Biochemist: The target is a DUF3783 domain-containing protein from Clostridiaceae.

Target sequence: MREGRVLLVHGLSELERNELLGAGFSLDIIDDSNAGGTLEDILEGRSISYEGKPHQDVKIIIFYGYETNDELKEAVVKIRKNHVFGAIMAVVTENSYRWKFSYLLEHLMEEREENRKIEQERRAREESARQ

Starting minibinder: MKTKKEQLEELREKFKKHGKDFIIIILVDDDGEIYFFVILVNDPAPLQIYEIELDDDDENLTEEEKKKRIERRLQRVYDFLILRLERMLKKIEQ

Computed backbone of the complex, before any changes:
């Protein structure tokens, strides 16, 4: 079990990673050398290479070891305001900890698209209520 | 007419009938921006950054006007959450 707070990051530029490091975050980088593993594998330092189709260009930040709402709030605000925009942010759960990163990434991308559709529906309902 | 918090609690009861639950975390920063997380029990929880369409956005808002803006933004977050959870519930009920 990895100790402490870590951000697992995928798809961030070198500049973005350096900004997070400068802000005091600990980072584990997910790239092709380790993206074939589960989140557990990656957090334990096991490098299981990804052999499938290239992952899409998407920014992912996964929070591990952030135990309180205050810790999460502080981290999310710092990341969003100052260093990285447009990233899917997720918290490691006991279930997702054992998922392959490739499966988790597909799941998160599907959820982002569903959330976009729901926001479009919400906006449409709000507009209709005004008329 | 049900409040949005009442609608969420009704949805929670329906989720519980299927052995499911959810956790909603809403964060409001010093600038009045709202971020929220939805964690589903037994599933990975995405963190959704909700960007609120700003109404009267300038810096000369009174404290009362800032409070009303935050409340309006929160209502938009609740509307989103209700729609999102209703869709999840439909999948669970199938």
């Amino acid at each position: 079990m990895r100790e402490g707070r870590v951000l697992l990051v995928h798809g961030l530029s070198e500049l973005e990673r350096n900004e997070l490091l400068g802000a005091g975050f600990s980072l584990d980088i997910i790239d092709d050398s380790n993206a074939g593993g589960t989140l557990e594998d990656i957090l334990e330092g096991r490098s299981i290479s990804y052999e499938g189709k290239p992952h899409q260009d998407v920014k992912i930040i996964i929070f591990y070891g952030y135990e309180t709402n205050d810790e999460l709030k502080e981290a999310v605000v710092k990341i969003r305001k100052n260093h990285v925009f447009g990233a899917i942010m997720a918290v490691v759960t006991e279930n997702s900890y054992r998922w392959k990163f490739s499966y988790l990434l597909e799941h998160l991308m599907e959820e982002r698209e569903e959330n976009r559709k729901i926001e479009q529906e919400r906006r449409a309902r709000e507009e209709s209520a005004r008329q | 007419m049900k409040t949005k918090k009442e609608q969420l609690e009704e949805l929670r009861e329906k989720f519980k009938k299927h052995g499911k639950d959810f956790i909603i975390i809403i964060l409001v920063d010093d600038d009045g921006e709202i971020y929220f997380f939805v964690i589903l029990v037994n599933d990975p929880a995405p963190l959704q950054i909700y960007e609120i369409e700003l109404d009267d956005d300038d810096e000369n808002l009174t404290e009362e006007e800032k409070k009303k803006r935050i409340e309006r933004r929160l209502q938009r977050v609740y509307d989103f959450l209700i729609l999102r959870l209703e869709r999840m519930l439909k999948k669970i009920e199938q």

All structures and binding outcomes here are predicted from modelled complexes, not measured.

The first round edits the binder with Y35E+E51W. What happens?

Structural biologist: Binder Tyr35 rests against target Val76, Val77 and Arg80, and binder Glu51 forms a salt bridge with that arginine. The modelled interface deteriorates. Both new side chains touch Arg80, and Glu35 takes over the bridge but leaves the valines, so lost hydrophobic contact is a plausible cause.

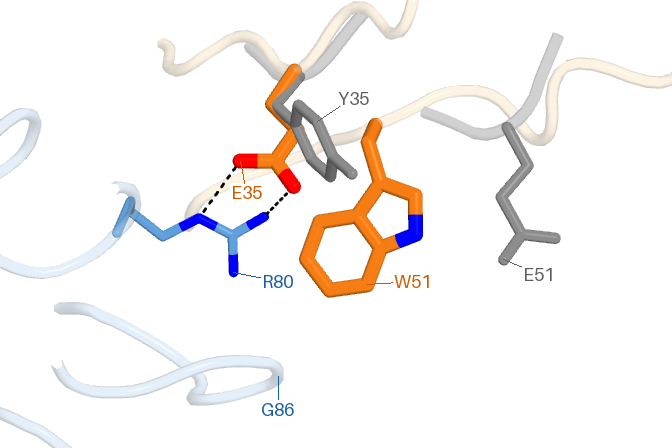
Y35E+E51W near target Arg80 and Gly86, with the old binder overlaid on the new pose; old side chains are gray, new ones orange and target residues blue. In every panel, a dashed line is a polar contact in that particular model; the text counts only contacts that most of the models share.

Biochemist: What about Y50F+L83F?

Structural biologist: Binder loop residue Tyr50 grazes target Glu119, while Leu83, in the binder's second helix, meets target Ile118, Glu121 and Arg122. This variant ranks far lower. Phe50 contacts target Glu111 and Asn115, and Phe83 adds target Arg125, but binder Arg76 loses its packing and salt bridge. The larger ring may disturb how the helices meet, though neither edit is isolated.

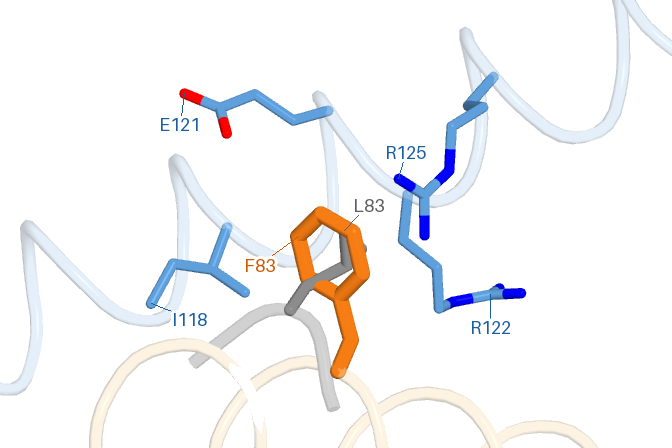
L83F beside target Ile118, Glu121, Arg122 and Arg125.

Biochemist: And E51Y+R76M?

Structural biologist: Glu51 pairs with target Arg80. Arg76, on the binder's second helix, leans on target Arg122 and bridges to Glu126, with the like charges of Arg122 and Arg130 nearby. The ranking hardly moves. Tyr51 hydrogen-bonds to Arg80 and Met76 still touches Arg122, so reduced repulsion may offset the lost bridges.

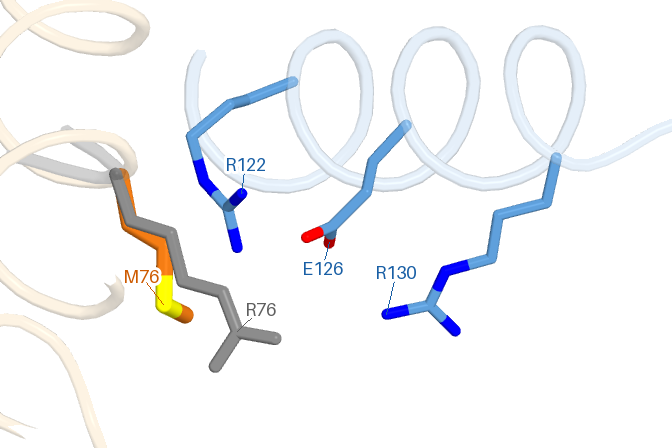
R76M with target Arg122, Glu126 and Arg130.

Biochemist: How does L47M+R76H fare?

Structural biologist: Binder loop residue Leu47 sits against target Val91, and Arg76 against target Arg122 and Glu126. By the model, binding is about equally likely. Met47 only brushes target Met89, while His76 hydrogen-bonds to target Glu119 and Arg122, perhaps balancing the lost packing.

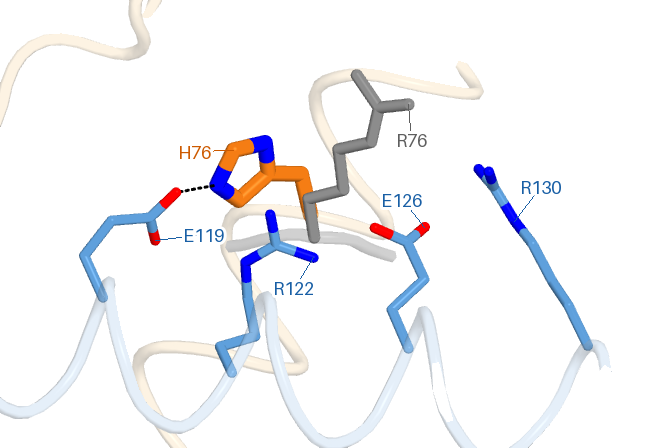
R76H among target Glu119, Arg122, Glu126 and Arg130.

Biochemist: What does E51R do alone?

Structural biologist: It reverses the charge of the loop glutamate paired with target Arg80. The design ranks about the same. Arg51 now faces a like charge, which suggests that the original salt bridge contributes little.

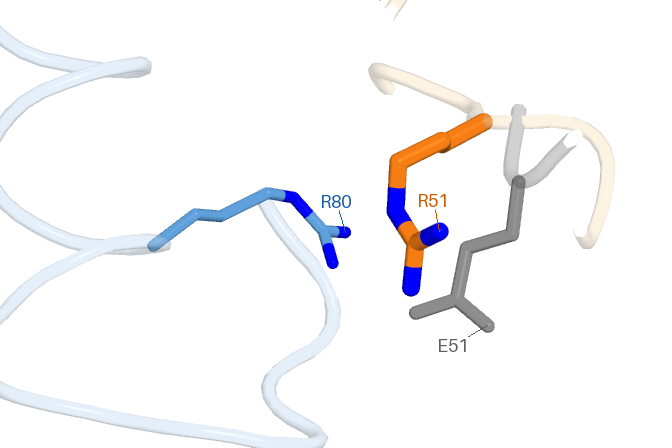
E51R near target Arg80, with the old binder overlaid on the new pose.

Biochemist: And D29N?

Structural biologist: Asp29, on the binder's first strand, just reaches target Val77. The modelled interface holds steady. Asn29 skims target Lys73 and Val77, probably too lightly for the missing charge to matter.

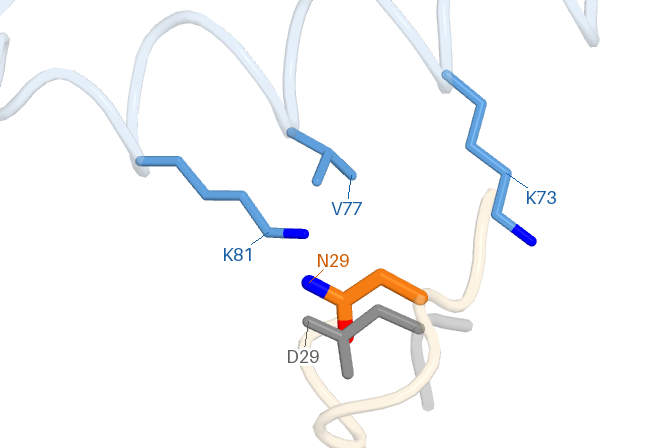
D29N beside target Lys73, Val77 and Lys81.

Biochemist: What comes of A45I+R84Y?

Structural biologist: Binder loop residue Ala45 grazes target Thr93, and helical Arg84 hydrogen-bonds to target Asn115 and lies against Ile118. The ranking is essentially unchanged. Ile45 reaches target His107, while Tyr84 keeps Ile118 but loses the hydrogen bond. Added packing may compensate for lost polar contact.

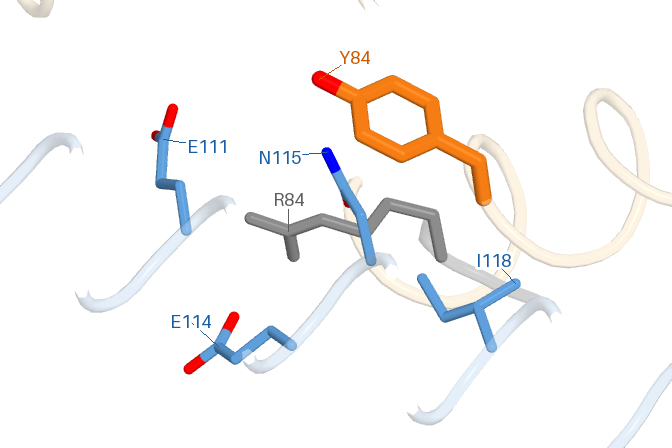
R84Y with target Glu111, Glu114, Asn115 and Ile118.

Biochemist: How about E51S+F80Y?

Structural biologist: Glu51 bridges to target Arg80, and the binder's helical Phe80 nestles against target Asn115, Ile118 and Glu119. This design is less likely to bind, by the model. Ser51 hydrogen-bonds to Arg80, and Tyr80 keeps its neighbours while bonding to Asn115. Since position 51 tolerates charge reversal, I suspect the cost of burying the tyrosine hydroxyl, but the contacts don't settle it.

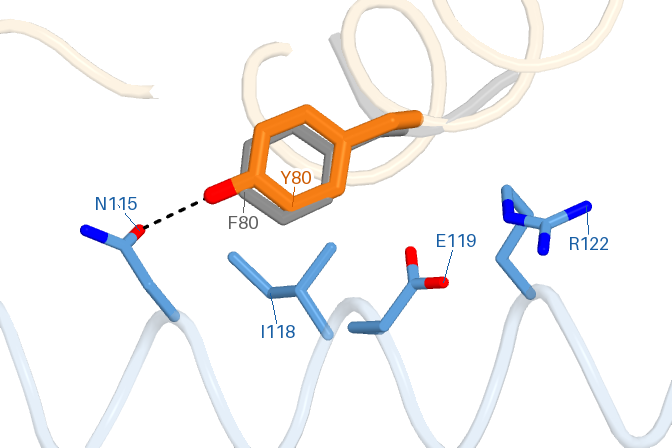
F80Y among target Asn115, Ile118, Glu119 and Arg122.

Biochemist: What happens with F37K+L83W?

Structural biologist: Phe37, on the binder's second strand, covers target Leu72, and Leu83 meets target Ile118, Glu121 and Arg122. The pair ranks far lower, and the start remains the running best. The model cannot place this binder reliably, so there are no new contacts to read. Charge on a hydrophobic patch, excess bulk at 83 or both could be responsible.

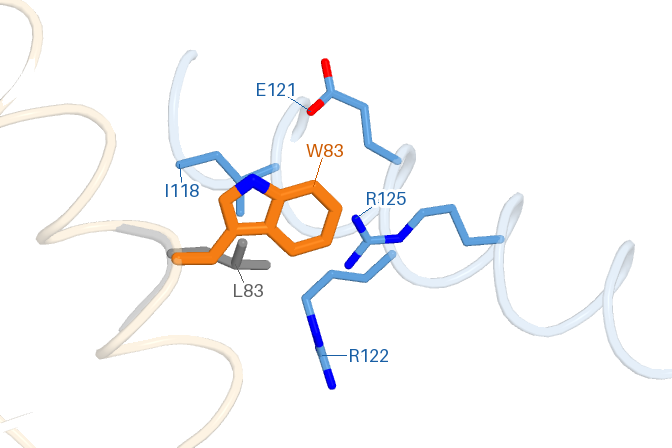
L83W with target Ile118, Glu121, Arg122 and Arg125.

Biochemist: And I39H?

Structural biologist: Ile39, also on the binder's second strand, has no consistent contact with the target. The modelled interface improves, making this the running best. His39 has no stable partner either, but binder Tyr35 gains a hydrogen bond to target Arg80. Binder Phe37 and Ala45 gain packing against target Val91 and Trp99, respectively, while binder Leu47 loses its packing on Val91. The effect looks indirect, perhaps a resettling of strand and loop.

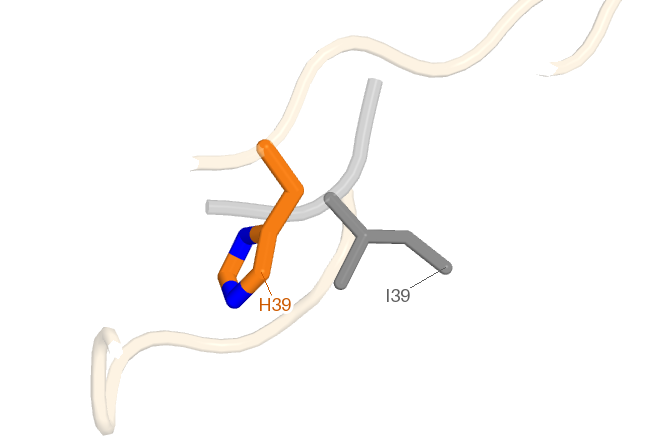
I39H, with no target residue close enough to be drawn.

Biochemist: With His39 carried forward, what does R76K do?

Structural biologist: Arg76 still touches target Arg122 and pairs with Glu126. The variant ranks level with the running best. Lys76 keeps the packing but loses both the bridge and the close like charge, changes that may cancel.

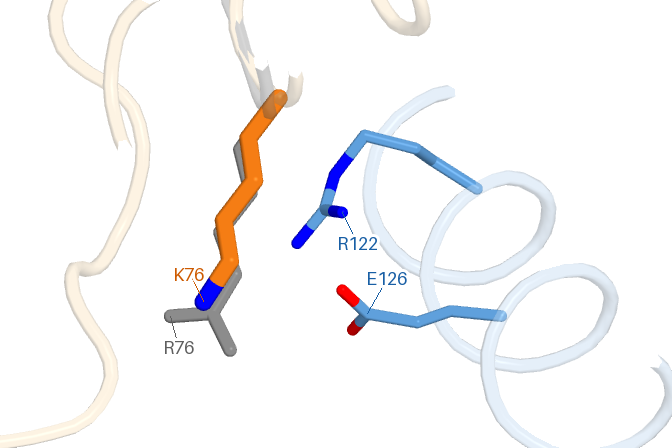
R76K beside target Arg122 and Glu126.

Biochemist: What about L47P+R84K?

Structural biologist: In the running best, Leu47 makes a backbone-to-backbone hydrogen bond with target Val91, and Arg84 bridges to target Glu111 and touches Ile118. Binding becomes more likely, by the model, so both edits stay. Pro47 preserves the backbone bond, and Lys84 keeps both partners while adding a hydrogen bond to target Asn115. That bond or a stiffer loop could outweigh the contacts lost elsewhere, but I can't separate the edits.

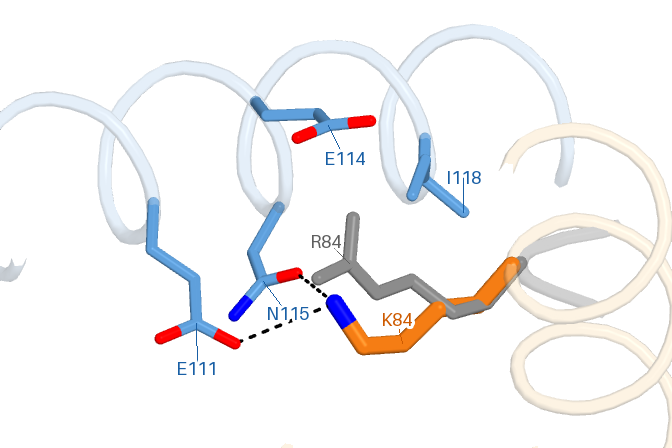
R84K among target Glu111, Glu114, Asn115 and Ile118.

Biochemist: How does I25V+L54Y compare?

Structural biologist: Ile25, on the binder's first strand, rests on target Asn69, while binder loop residue Leu54 has no regular target partner. The pair ranks higher and joins the running best. Val25 now only skims Asn69, and Tyr54 finds no lasting contact, so the contacts leave this gain unexplained.

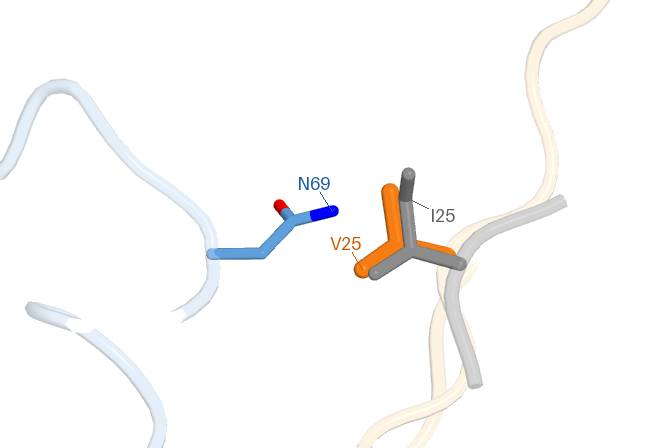
I25V next to target Asn69.

Biochemist: And Y35M+R76Q on that background?

Structural biologist: Tyr35 lies against target Val76 and Arg80, and Arg76 against target Arg122 and Glu126. There is little change in rank, so neither edit stays. Met35 contacts target Val77 and Arg80, while Gln76 touches Arg122 and hydrogen-bonds to Glu126. Unlike glutamate earlier, methionine keeps a valine covered, which may explain the tolerance.

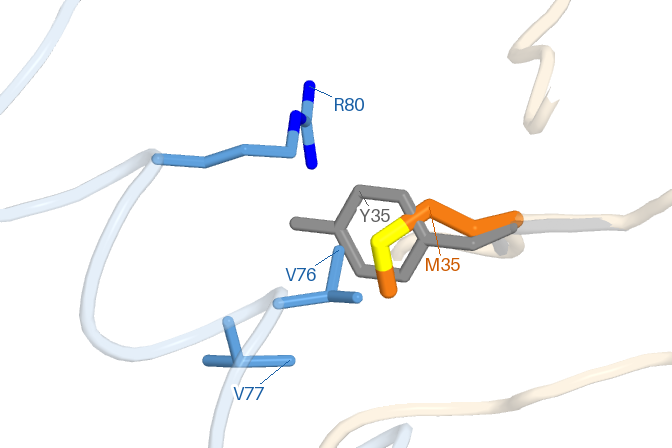
Y35M with target Val76, Val77 and Arg80.

Biochemist: What follows from H39Q+D43N?

Structural biologist: By now His39 rests on target Thr93, and binder loop residue Asp43 brushes target Thr93 and Asn95. The modelled interface is comparable, and the running best stands. Gln39 only grazes Thr93, and Asn43 keeps the same light contacts, so close histidine packing seems dispensable.

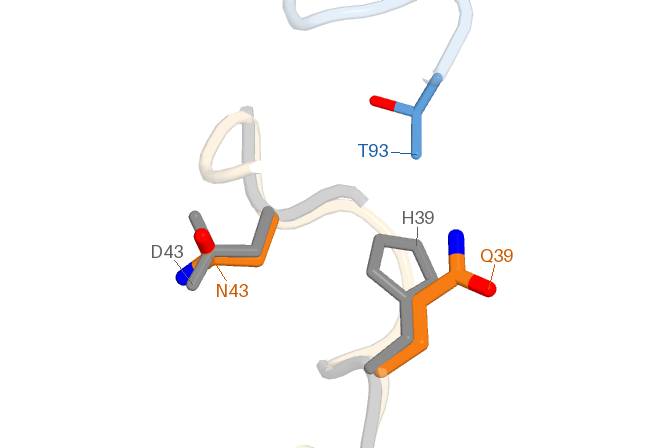
H39Q+D43N near target Thr93.

Biochemist: What does R76K do in this round's background?

Structural biologist: Arg76 again meets the positive target Arg122 and bridges to Glu126. The ranking stays about level, and arginine remains. Lys76 keeps the packing and the bridge but approaches target Arg130, apparently trading one repulsion for another.

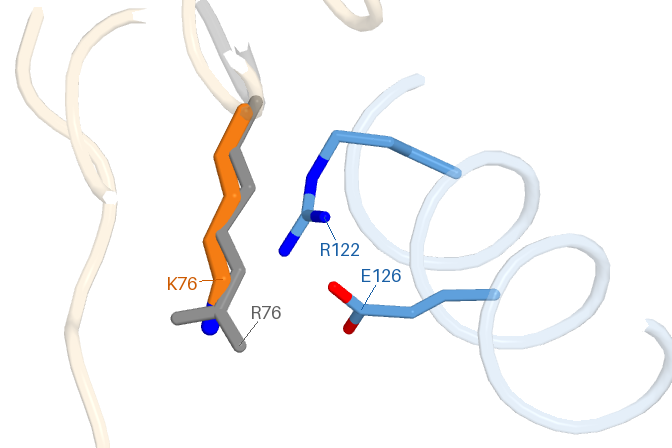
R76K with target Arg122 and Glu126.

Biochemist: Which design ranks highest overall?

Structural biologist: The one carrying I25V+I39H+L47P+L54Y+R84K. It ranks far higher than the start, and its interface is predicted with confidence.

Its sequence is: MKTKKEQLEELREKFKKHGKDFIIVILVDDDGEIYFFVHLVNDPAPPQIYEIEYDDDDENLTEEEKKKRIERRLQRVYDFLILKLERMLKKIEQ

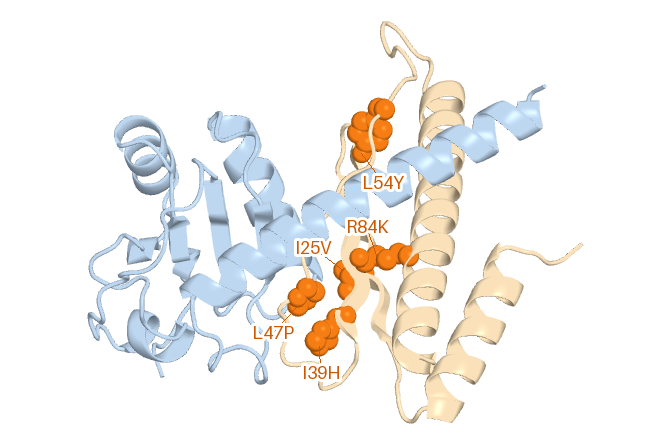
The whole final complex, with the target pale blue, the binder pale orange and side chains that differ from the start as orange spheres.

Biochemist: So what does this target want from a binder?

Structural biologist: The predictions favor contact in three regions. On the binder's second helix, hydrophobic Phe80 and Leu83 gather around target Ile118. Beside them, the binder's positive Lys84, Arg87 and Lys91 pair with target Glu111, Glu121 and Glu114, respectively.

In the binder's loop, Pro47 and Ile49 make backbone hydrogen bonds with target Val91 and Met89, while the small, nonpolar binder residues Pro44, Ala45 and Pro46 lie against target Trp99.

On the binder's strands, hydrophobic Leu27 and Phe37 cover target Leu72, and Tyr35 covers target Val76 and Arg80. Histidine is favored over isoleucine at binder position 39, and glutamine appears tolerated. Val25 with Tyr54, like Pro47 with Lys84, is supported only as a pair.

Binder position 76 accepts varied side chains, and the salt bridge from 51 appears optional. The predictions argue against charge at 35 or 37, large aromatic rings at 83 and an added hydroxyl at 80, though each warning comes from a round with two edits.